Editing a minibinder against a Methylobacterium phasin

The target is a phasin family protein from Methylobacterium sp. BTF04.

Target sequence: MQMMLKSVEAVSKTAQTAGIEWADFAKQSLQHSATAMRELAKARDPKTALQIQAEYLKGSYERMTAQAKFIGELYSGLAKDMTKDLAKGAPAGVTLPAIA

Starting binder: SKKKKKKKKEKLIKFLKFIKFNLPIILLEAIANFEQGAKFLDAGLENKSPKEKKKIKKKFDKEPGPLLIELIKEFFEDQKNFDKEIKEEEKKE

Folding the sequences together gives this model.
């Protein structure tokens, strides 16, 4: 009972954190799009317009990659915390596998 | 000289149409990002009290909502100005 409640709380808290972090990522991505739109609307030669689009795509890719890494680390930490909690509640002689 | 002028005119019109076409693509991505942010925020706040939800959502609305409205207004003004520029260039000669 107690161990199950701890696990549900850990999963719920991690999901809340991930949801808030994805919302913040979406806000930052909107700001990134705003900059690109405003710069593109002012561009008056093809070289500048292509540079703005390339920088927008590069920035979007870098931001998404960084966010995916952060979320992956968040859930990896959850998995490690759950394994540690199970080890503390485990009966004598029981060993739990390591989670990498 | 007339051939060179006509080629420059056609190139400018093509460029203005290119920009006019690409702006809505970025705007749609901005709208999609805003919608996804709202969905993720709701999911992340599911177990929060109504008071806490309102406080967090108000922070989000203060920054991304007004920016998105601003972008939509700028988009329509830019589209109107590009249409005007293209029409004016087409009337030269």
């Amino acid at each position: 009972m107690q161990m199950m409640l701890k696990s549900v709380e850990a999963v719920s808290k991690t999901a809340q954190t991930a949801g808030i972090e994805w919302a913040d990522f979406a806000k930052q991505s909107l700001q990134h799009s705003a900059t690109a739109m405003r710069e593109l609307a002012k561009a008056r030669d093809p070289k500048t317009a292509l540079q703005i689009q390339a920088e927008y795509l590069k920035g979007s890719y870098e931001r998404m990659t960084a966010q995916a890494k952060f979320i992956g680390e968040l859930y990896s930490g959850l998995a490690k915390d759950m394994t540690k909690d199970l080890a503390k509640g485990a009966p004598a002689g029981v060993t739990l596998p390591a989670i990498a | 000289s007339k051939k060179k002028k006509k080629k420059k005119k056609e190139k400018l019109i093509k460029f203005l149409k290119f920009i006019k076409f690409n702006l809505p693509i970025i705007l749609l991505e901005a709208i999609a990002n805003f919608e996804q942010g709202a969905k993720f925020l709701d999911a992340g706040l599911e177990n929060k009290s109504p008071k806490e939800k309102k406080k967090i959502k108000k922070k989000f609305d203060k920054e991304p909502g007004p920016l998105l409205i601003e972008l939509i207004k700028e988009f329509f003004e830019d589209q109107k100005n590009f249409d005007k520029e293209i029409k004016e260039e087409e009337k030269k000669e």

Nothing here was measured: all structures and effects on binding are computed.

The first variant carries P64V and is predicted to bind much more tightly than the starting design. Valine, like the proline it replaces in the binder's second helix, rests against the target's Lys27. Elsewhere, binder Ile26 gains contact with target Ala36 and binder Leu71 with target Ser33, while a salt bridge to target Lys27 is among the losses. Proline disrupts helical hydrogen bonding, so removing it may let the helix settle better. P64V is kept.

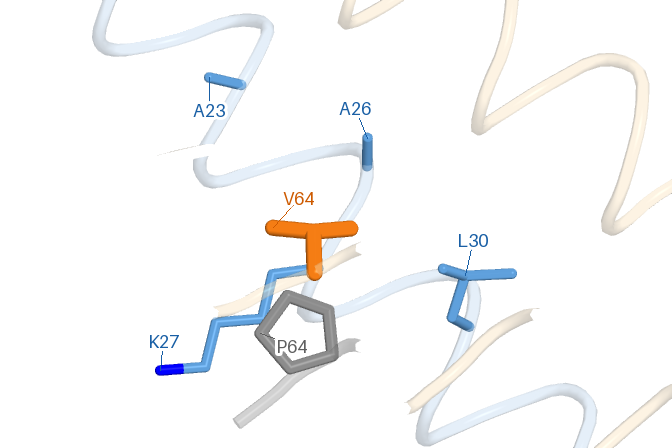
P64V beside target Ala23, Ala26, Lys27 and Leu30, with the old side chain gray, the new one orange and target residues blue. In every panel, a dashed line is a polar contact in that particular model; the discussion ignores those that don't recur across predictions.

G44I, L71Y and F75V together make binding far less likely, by the model, than for the best design so far. Binder Gly44 had a backbone hydrogen bond to target Gln16, and binder Leu71 and Phe75 both lay against target Met37. The variant has no reliable placement. Crowding at positions 44 and 71 is plausible, but no edit can be singled out, and all are dropped.

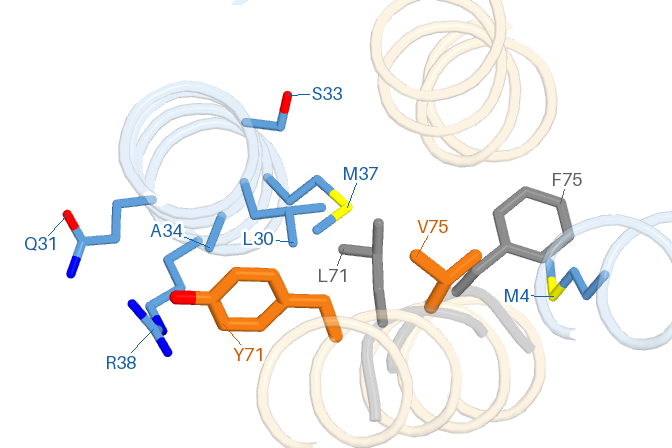
L71Y and F75V near target Ser33, Ala34 and Met37.

The combination of N22H, F40N and G44H is predicted to destabilize the complex severely and is discarded. In the binder's first helix, Asn22 had hydrogen-bonded to target Gln53, Phe40 had leaned on target Trp22, and Gly44 had met the target backbone. The model cannot dock this variant with confidence, so any explanation, such as histidine obstructing that close backbone approach, is tentative.

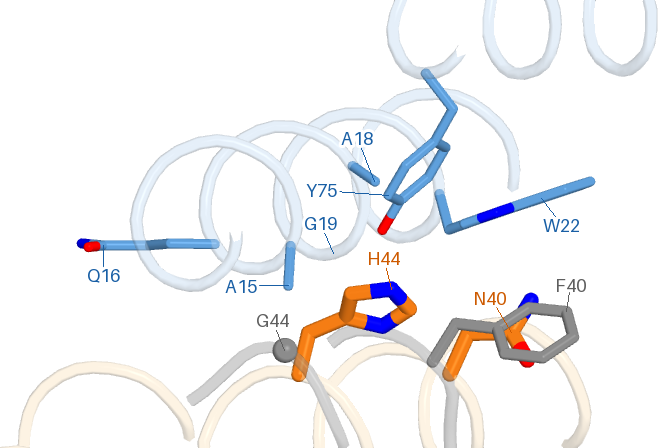
G44H and F40N near target Gln16, Gly19 and Trp22.

With A30R, F40L and L67A, predicted binding is much weaker, and no dependable pose emerges. Binder Ala30 only grazed target Leu30 and Ser33, but a long, charged arginine may not fit there. The other edits shrink side chains that covered target Trp22 and Leu30. None is retained.

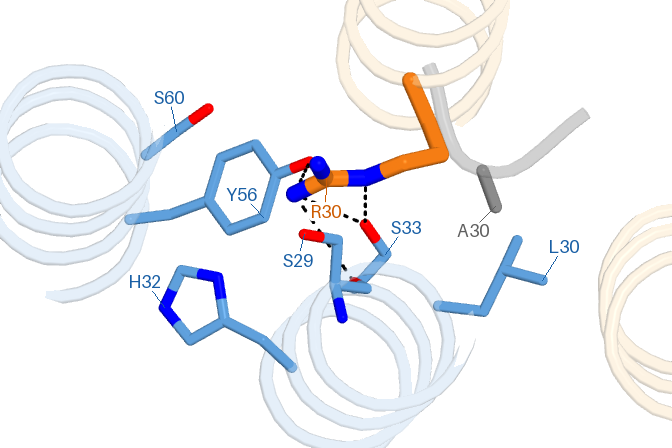
A30R near target Ser29, Leu30, Ser33 and Tyr56.

The next variant, F18W with E29N and N33D, is predicted to bind more tightly. Phenylalanine at binder position 18 touched target Gln53, whereas the larger tryptophan reaches the nonpolar Ala49 and Leu50. Binder Asn29 preserves glutamate's hydrogen bonds to target Tyr56 and Ser60. Binder Asp33 adds a hydrogen bond to target Ser29 and contact with Phe25, and binder Ile26 gains a backbone hydrogen bond to target Tyr56. Broader nonpolar coverage and better pairing with hydroxyl groups could both contribute. All three edits are carried forward.

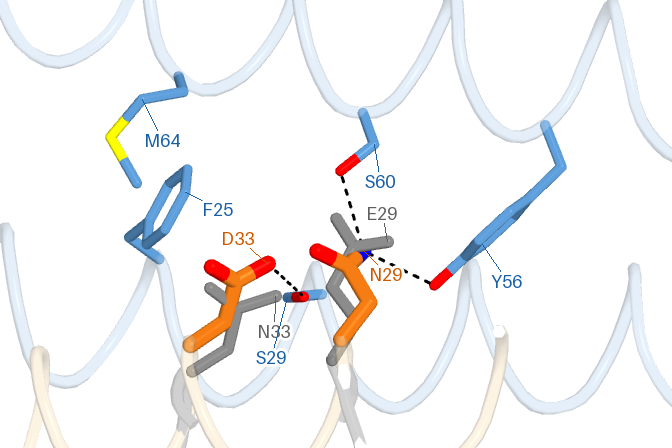
N33D and E29N near target Phe25, Ser29, Tyr56 and Ser60.

F75Y leaves predicted binding about the same and is not adopted. Either ring sits against target Met37, and the added hydroxyl finds no target partner. Binder Leu23 loses touch with target Met37 and Leu40, at no evident net cost.

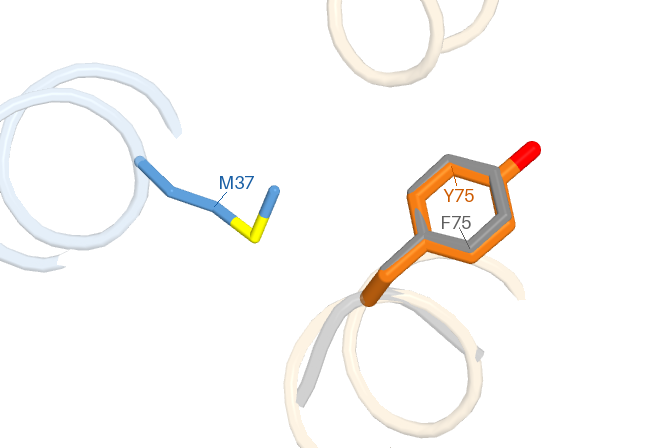
F75Y beside target Met37.

L16I, W18Y and F82Q together also make little difference to the predicted affinity. Binder Tyr18 trades tryptophan's nonpolar contacts for a hydrogen bond to target Gln53. Binder Ile16 lets go of target Arg44, and binder Gln82 only brushes target Ala41, which phenylalanine had covered. The new bond may offset the lost packing, or those contacts may matter little. The best design so far stands.

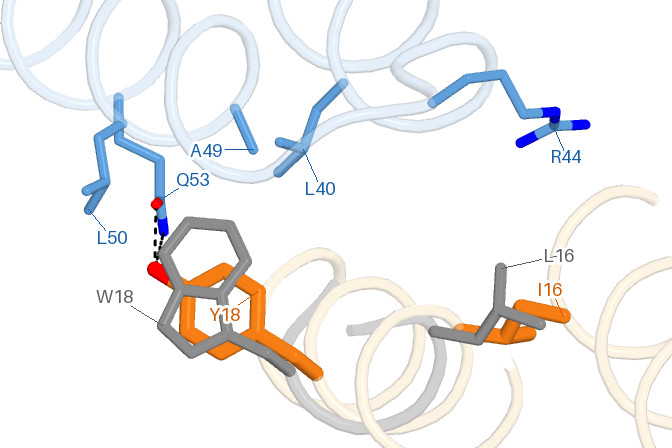
W18Y and L16I near target Arg44, Ala49, Leu50 and Gln53.

A variant with L16R, Q36M and L41Y is less likely to bind, by the model, and is set aside. Binder Arg16 puts a positive charge beside target Arg44, where leucine had simply packed. Binder Tyr41 keeps leucine's contacts with target Gly19 and Ala23 but loses Ile20, and the backbone bond to target Gln16 disappears. Binder Met36 newly reaches target Trp22 and Met64, a gain perhaps outweighed by charge repulsion or the bulkier ring.

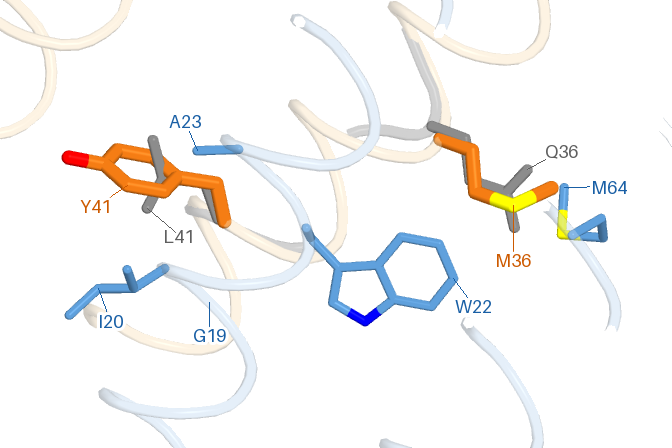
L41Y and Q36M near target Gly19, Ile20, Trp22, Ala23 and Met64.

L16W is predicted to bind about as well as the best design so far and is not kept. Tryptophan makes no lasting target contact, and binder Glu85 loses its salt bridge to target Arg44. This suggests that neither that bridge nor leucine's contact with the same arginine contributes much.

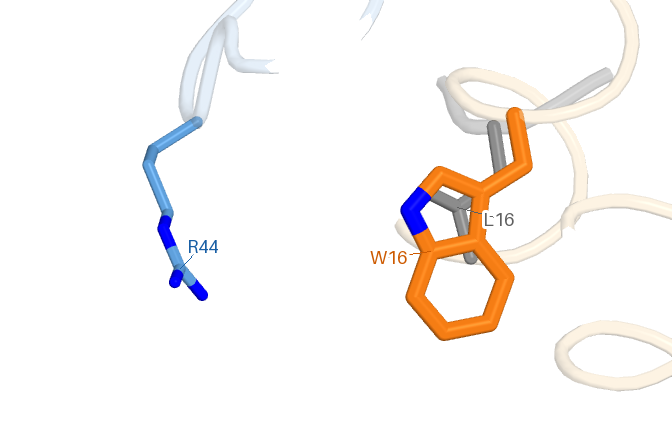
L16W beside target Arg44.

N29R, D33T and G44A are predicted to weaken binding greatly. Binder Arg29 still lies against target Tyr56 but lacks asparagine's hydrogen bonds to it and to Ser60. Binder Thr33 stays near target Phe25 and Ser29 without bonding to the serine, and binder Ala44 lacks glycine's backbone bond to target Gln16. The packing that remains apparently cannot replace these polar links, and the edits are rejected.

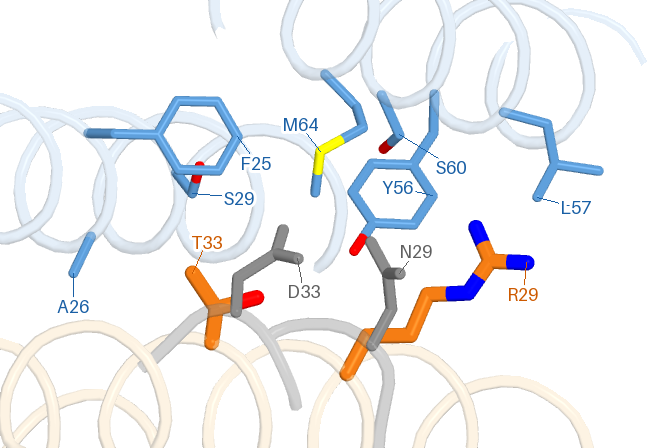
D33T and N29R near target Phe25, Ser29, Tyr56 and Ser60.

Combining N47F, L68Q and E85S is predicted to destabilize the complex, so they go no further. Phe47, in a binder loop, makes fuller contact with target Ser12, but binder Ser85 cannot form the salt bridge to target Arg44. Binder Gln68 puts a polar amide against target Leu30, probably a poorer match than leucine. Hydrogen bonds to target Tyr56 are lost as well.

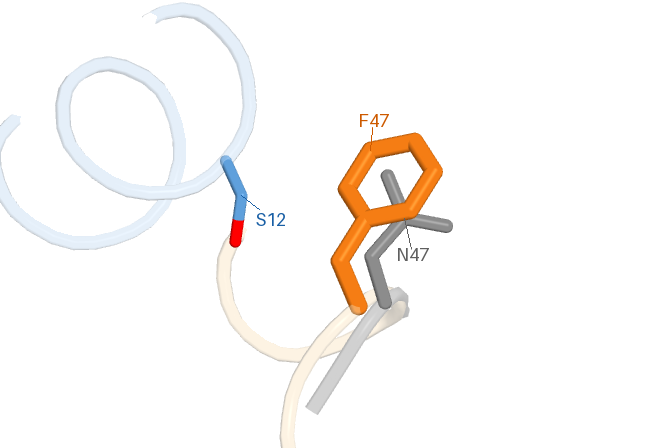
N47F beside target Ser12.

L41M, L71M and F82A yield a design far less likely to bind, by the model, and are dropped. The binder's leucines had fitted against target Gly19, Ile20 and Ala23 and against Ser33, Ala34 and Met37, while its Phe82 covered target Ala41. No trustworthy pose remains to inspect. Flexible methionines may fill these shallow surfaces less well, and alanine offers little coverage.

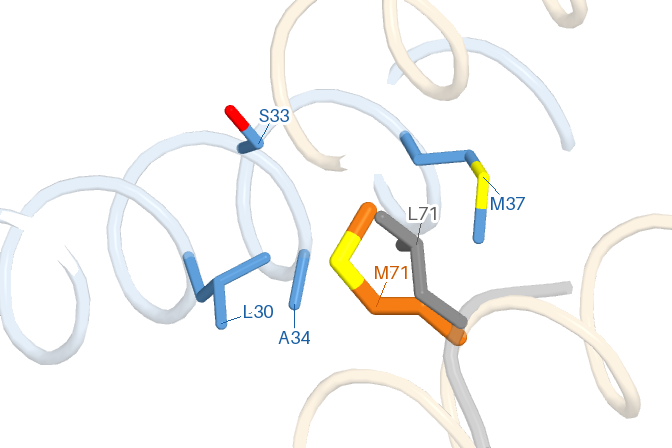
L71M near target Leu30, Ser33, Ala34 and Met37.

The variant with I26V, F34H and F60L is predicted to bind much more weakly and is discarded. The shorter binder Val26 loses contact with target Ala36 and the backbone bond to target Tyr56. Binder Leu60 scarcely reaches target Ala23, where phenylalanine had packed, and binder position 34 stays marginal with either ring. Thinner packing at separate sites may explain the drop.

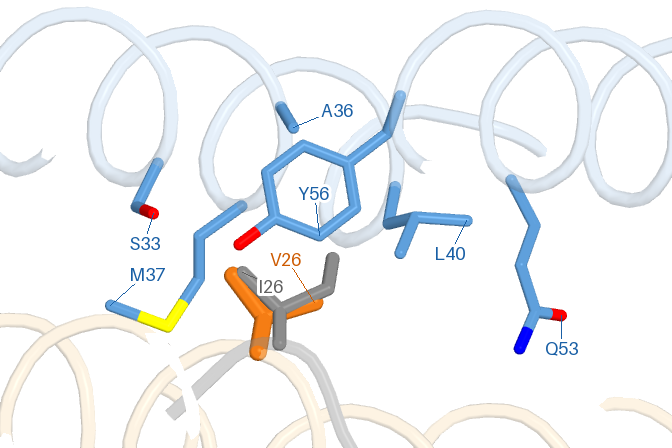
I26V near target Ser33, Ala36, Met37 and Tyr56.

A30I, F40L and L41I sharply lower the modelled likelihood of binding and are not retained. The original residues faced target Leu30, Trp22 and the patch around Gly19, respectively, and the variant cannot be placed reliably. Isoleucine branches close to the backbone and may crowd positions 30 and 41, though no contacts are available to confirm this.

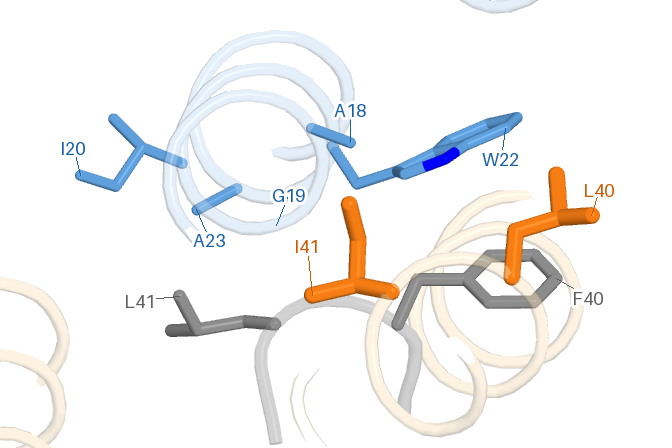
L41I and F40L near target Gly19, Ile20, Trp22 and Ala23, with the variant laid onto the earlier design's pose.

F15L, F40G and D78A together are predicted to stabilize the complex. Binder Leu15 stays on the target loop at Arg44, Asp45 and Pro46 but gives up Ala43 and Ala49. Binder Gly40 only skims target Trp22, and binder Ala78 sheds aspartate's faint contacts with target Met37 and Ala41. The backbone bond to target Gln16 also goes. The gains lie elsewhere: binder Ile19, Ile26 and Phe34 reach target Ala49, Gln53 and Leu30, respectively. Smaller side chains may let the helix seat better, although the credit cannot be divided. All three edits are kept.

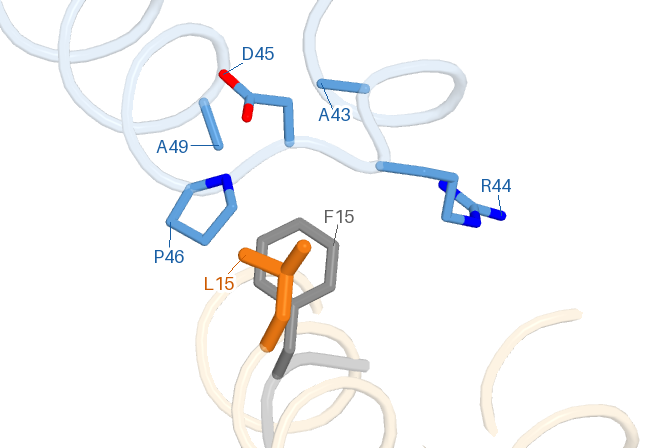
F15L near target Ala43, Arg44, Asp45, Pro46 and Ala49.

N22A has no clear effect on predicted binding and is not adopted. Alanine touches target Gln53, as asparagine did, and adds a hydrogen bond through its backbone, so the side-chain amide seems dispensable.

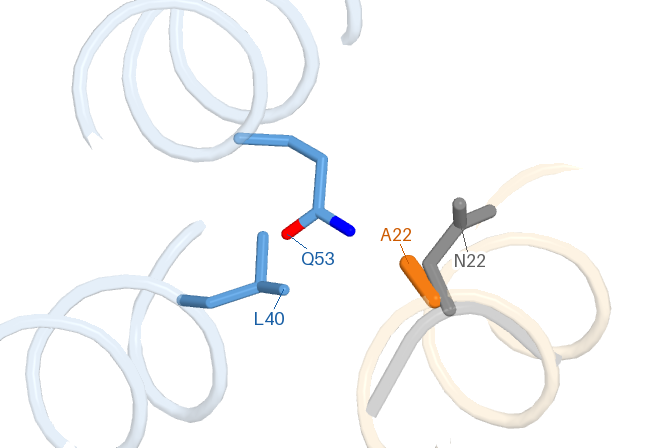
N22A near target Leu40 and Gln53.

With L12V, N22Q and A30M, the design is predicted to bind more weakly. Binder Val12 loses leucine's slight contact with target Arg44, while binder Gln22 extends to target Leu40 and binder Met30 presses on target Leu30 and Ser33. Meanwhile, binder Leu15, Leu16 and Trp18 each lose a contact. Extra bulk at position 30 may shift the helix. The edits are dropped.

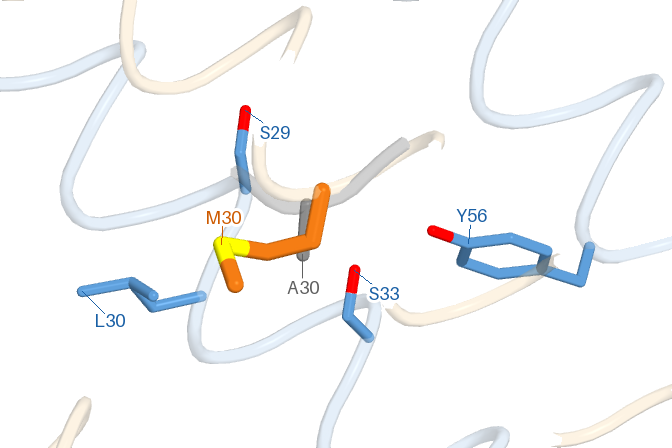
A30M near target Ser29, Leu30, Ser33 and Tyr56.

N22Q, Q36F and E74L leave the modelled stability of the complex essentially unchanged and are not carried forward. Binder Gln22 hydrogen-bonds to target Gln53 and reaches Leu40, and binder Phe36 adds target Met64 to the contact with Trp22. Binder Leu74 replaces a salt bridge to target Arg38 with packing on that residue and Ala34, while binder Glu70 takes over the bridge. Losses at binder Leu23 and Phe34 may cancel the gains.

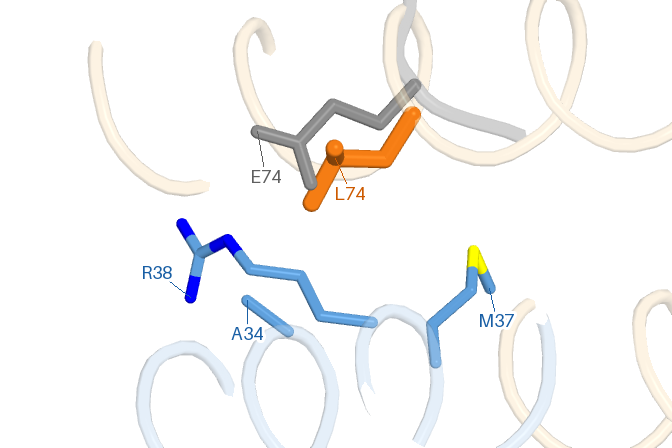
E74L near target Ala34, Met37 and Arg38.

The best design overall carries F15L, F18W, E29N, N33D, F40G, P64V and D78A. It is predicted to bind much more tightly than the starting design, and the model is confident in its interface.

Final binder: SKKKKKKKKEKLIKLLKWIKFNLPIILLNAIADFEQGAKGLDAGLENKSPKEKKKIKKKFDKEVGPLLIELIKEFFEAQKNFDKEIKEEEKKE

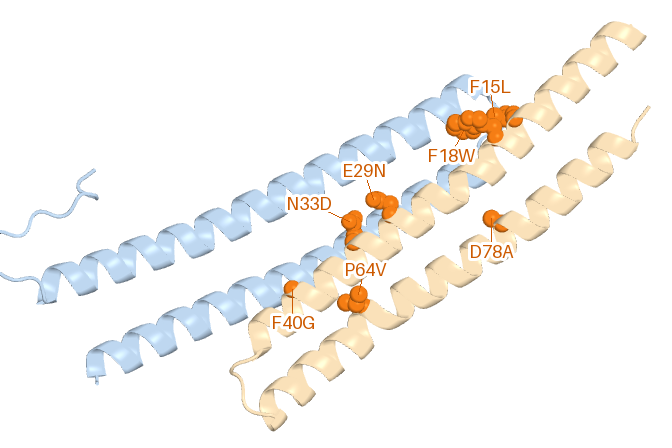
The whole final complex, with the target pale blue, the binder pale orange and side chains that differ from the start as orange spheres.

For this target, the predictions favor two well-formed helices laying nonpolar side chains along the surface from Gly19 to Tyr56. Binder Leu23, Ile26, Leu71 and Phe75 gather around target Met37, binder Leu67 and Leu68 cover target Leu30, and binder Leu41 and Phe60 cover target Ala23. Binder Trp18 and Ile19 extend the coverage to target Ala49. Valine in place of proline at binder position 64 is the only gain traced to a single edit.

The predictions also favor short hydrogen-bonding side chains at binder positions 29 and 33, facing target Tyr56, Ser60 and Ser29. Binder glutamates pair with target Arg38 and Arg44, though the individual bridges appear replaceable. Binder position 22 tolerates alanine or glutamine, and position 40 needs no aromatic ring.

The model tends to disfavor enlarging binder Ala30 or Gly44, replacing binder Leu41 or Leu71, trimming binder Ile26 or Phe60, and placing positive charge beside target Arg44. Those edits all came in combinations, so each caution remains an inference.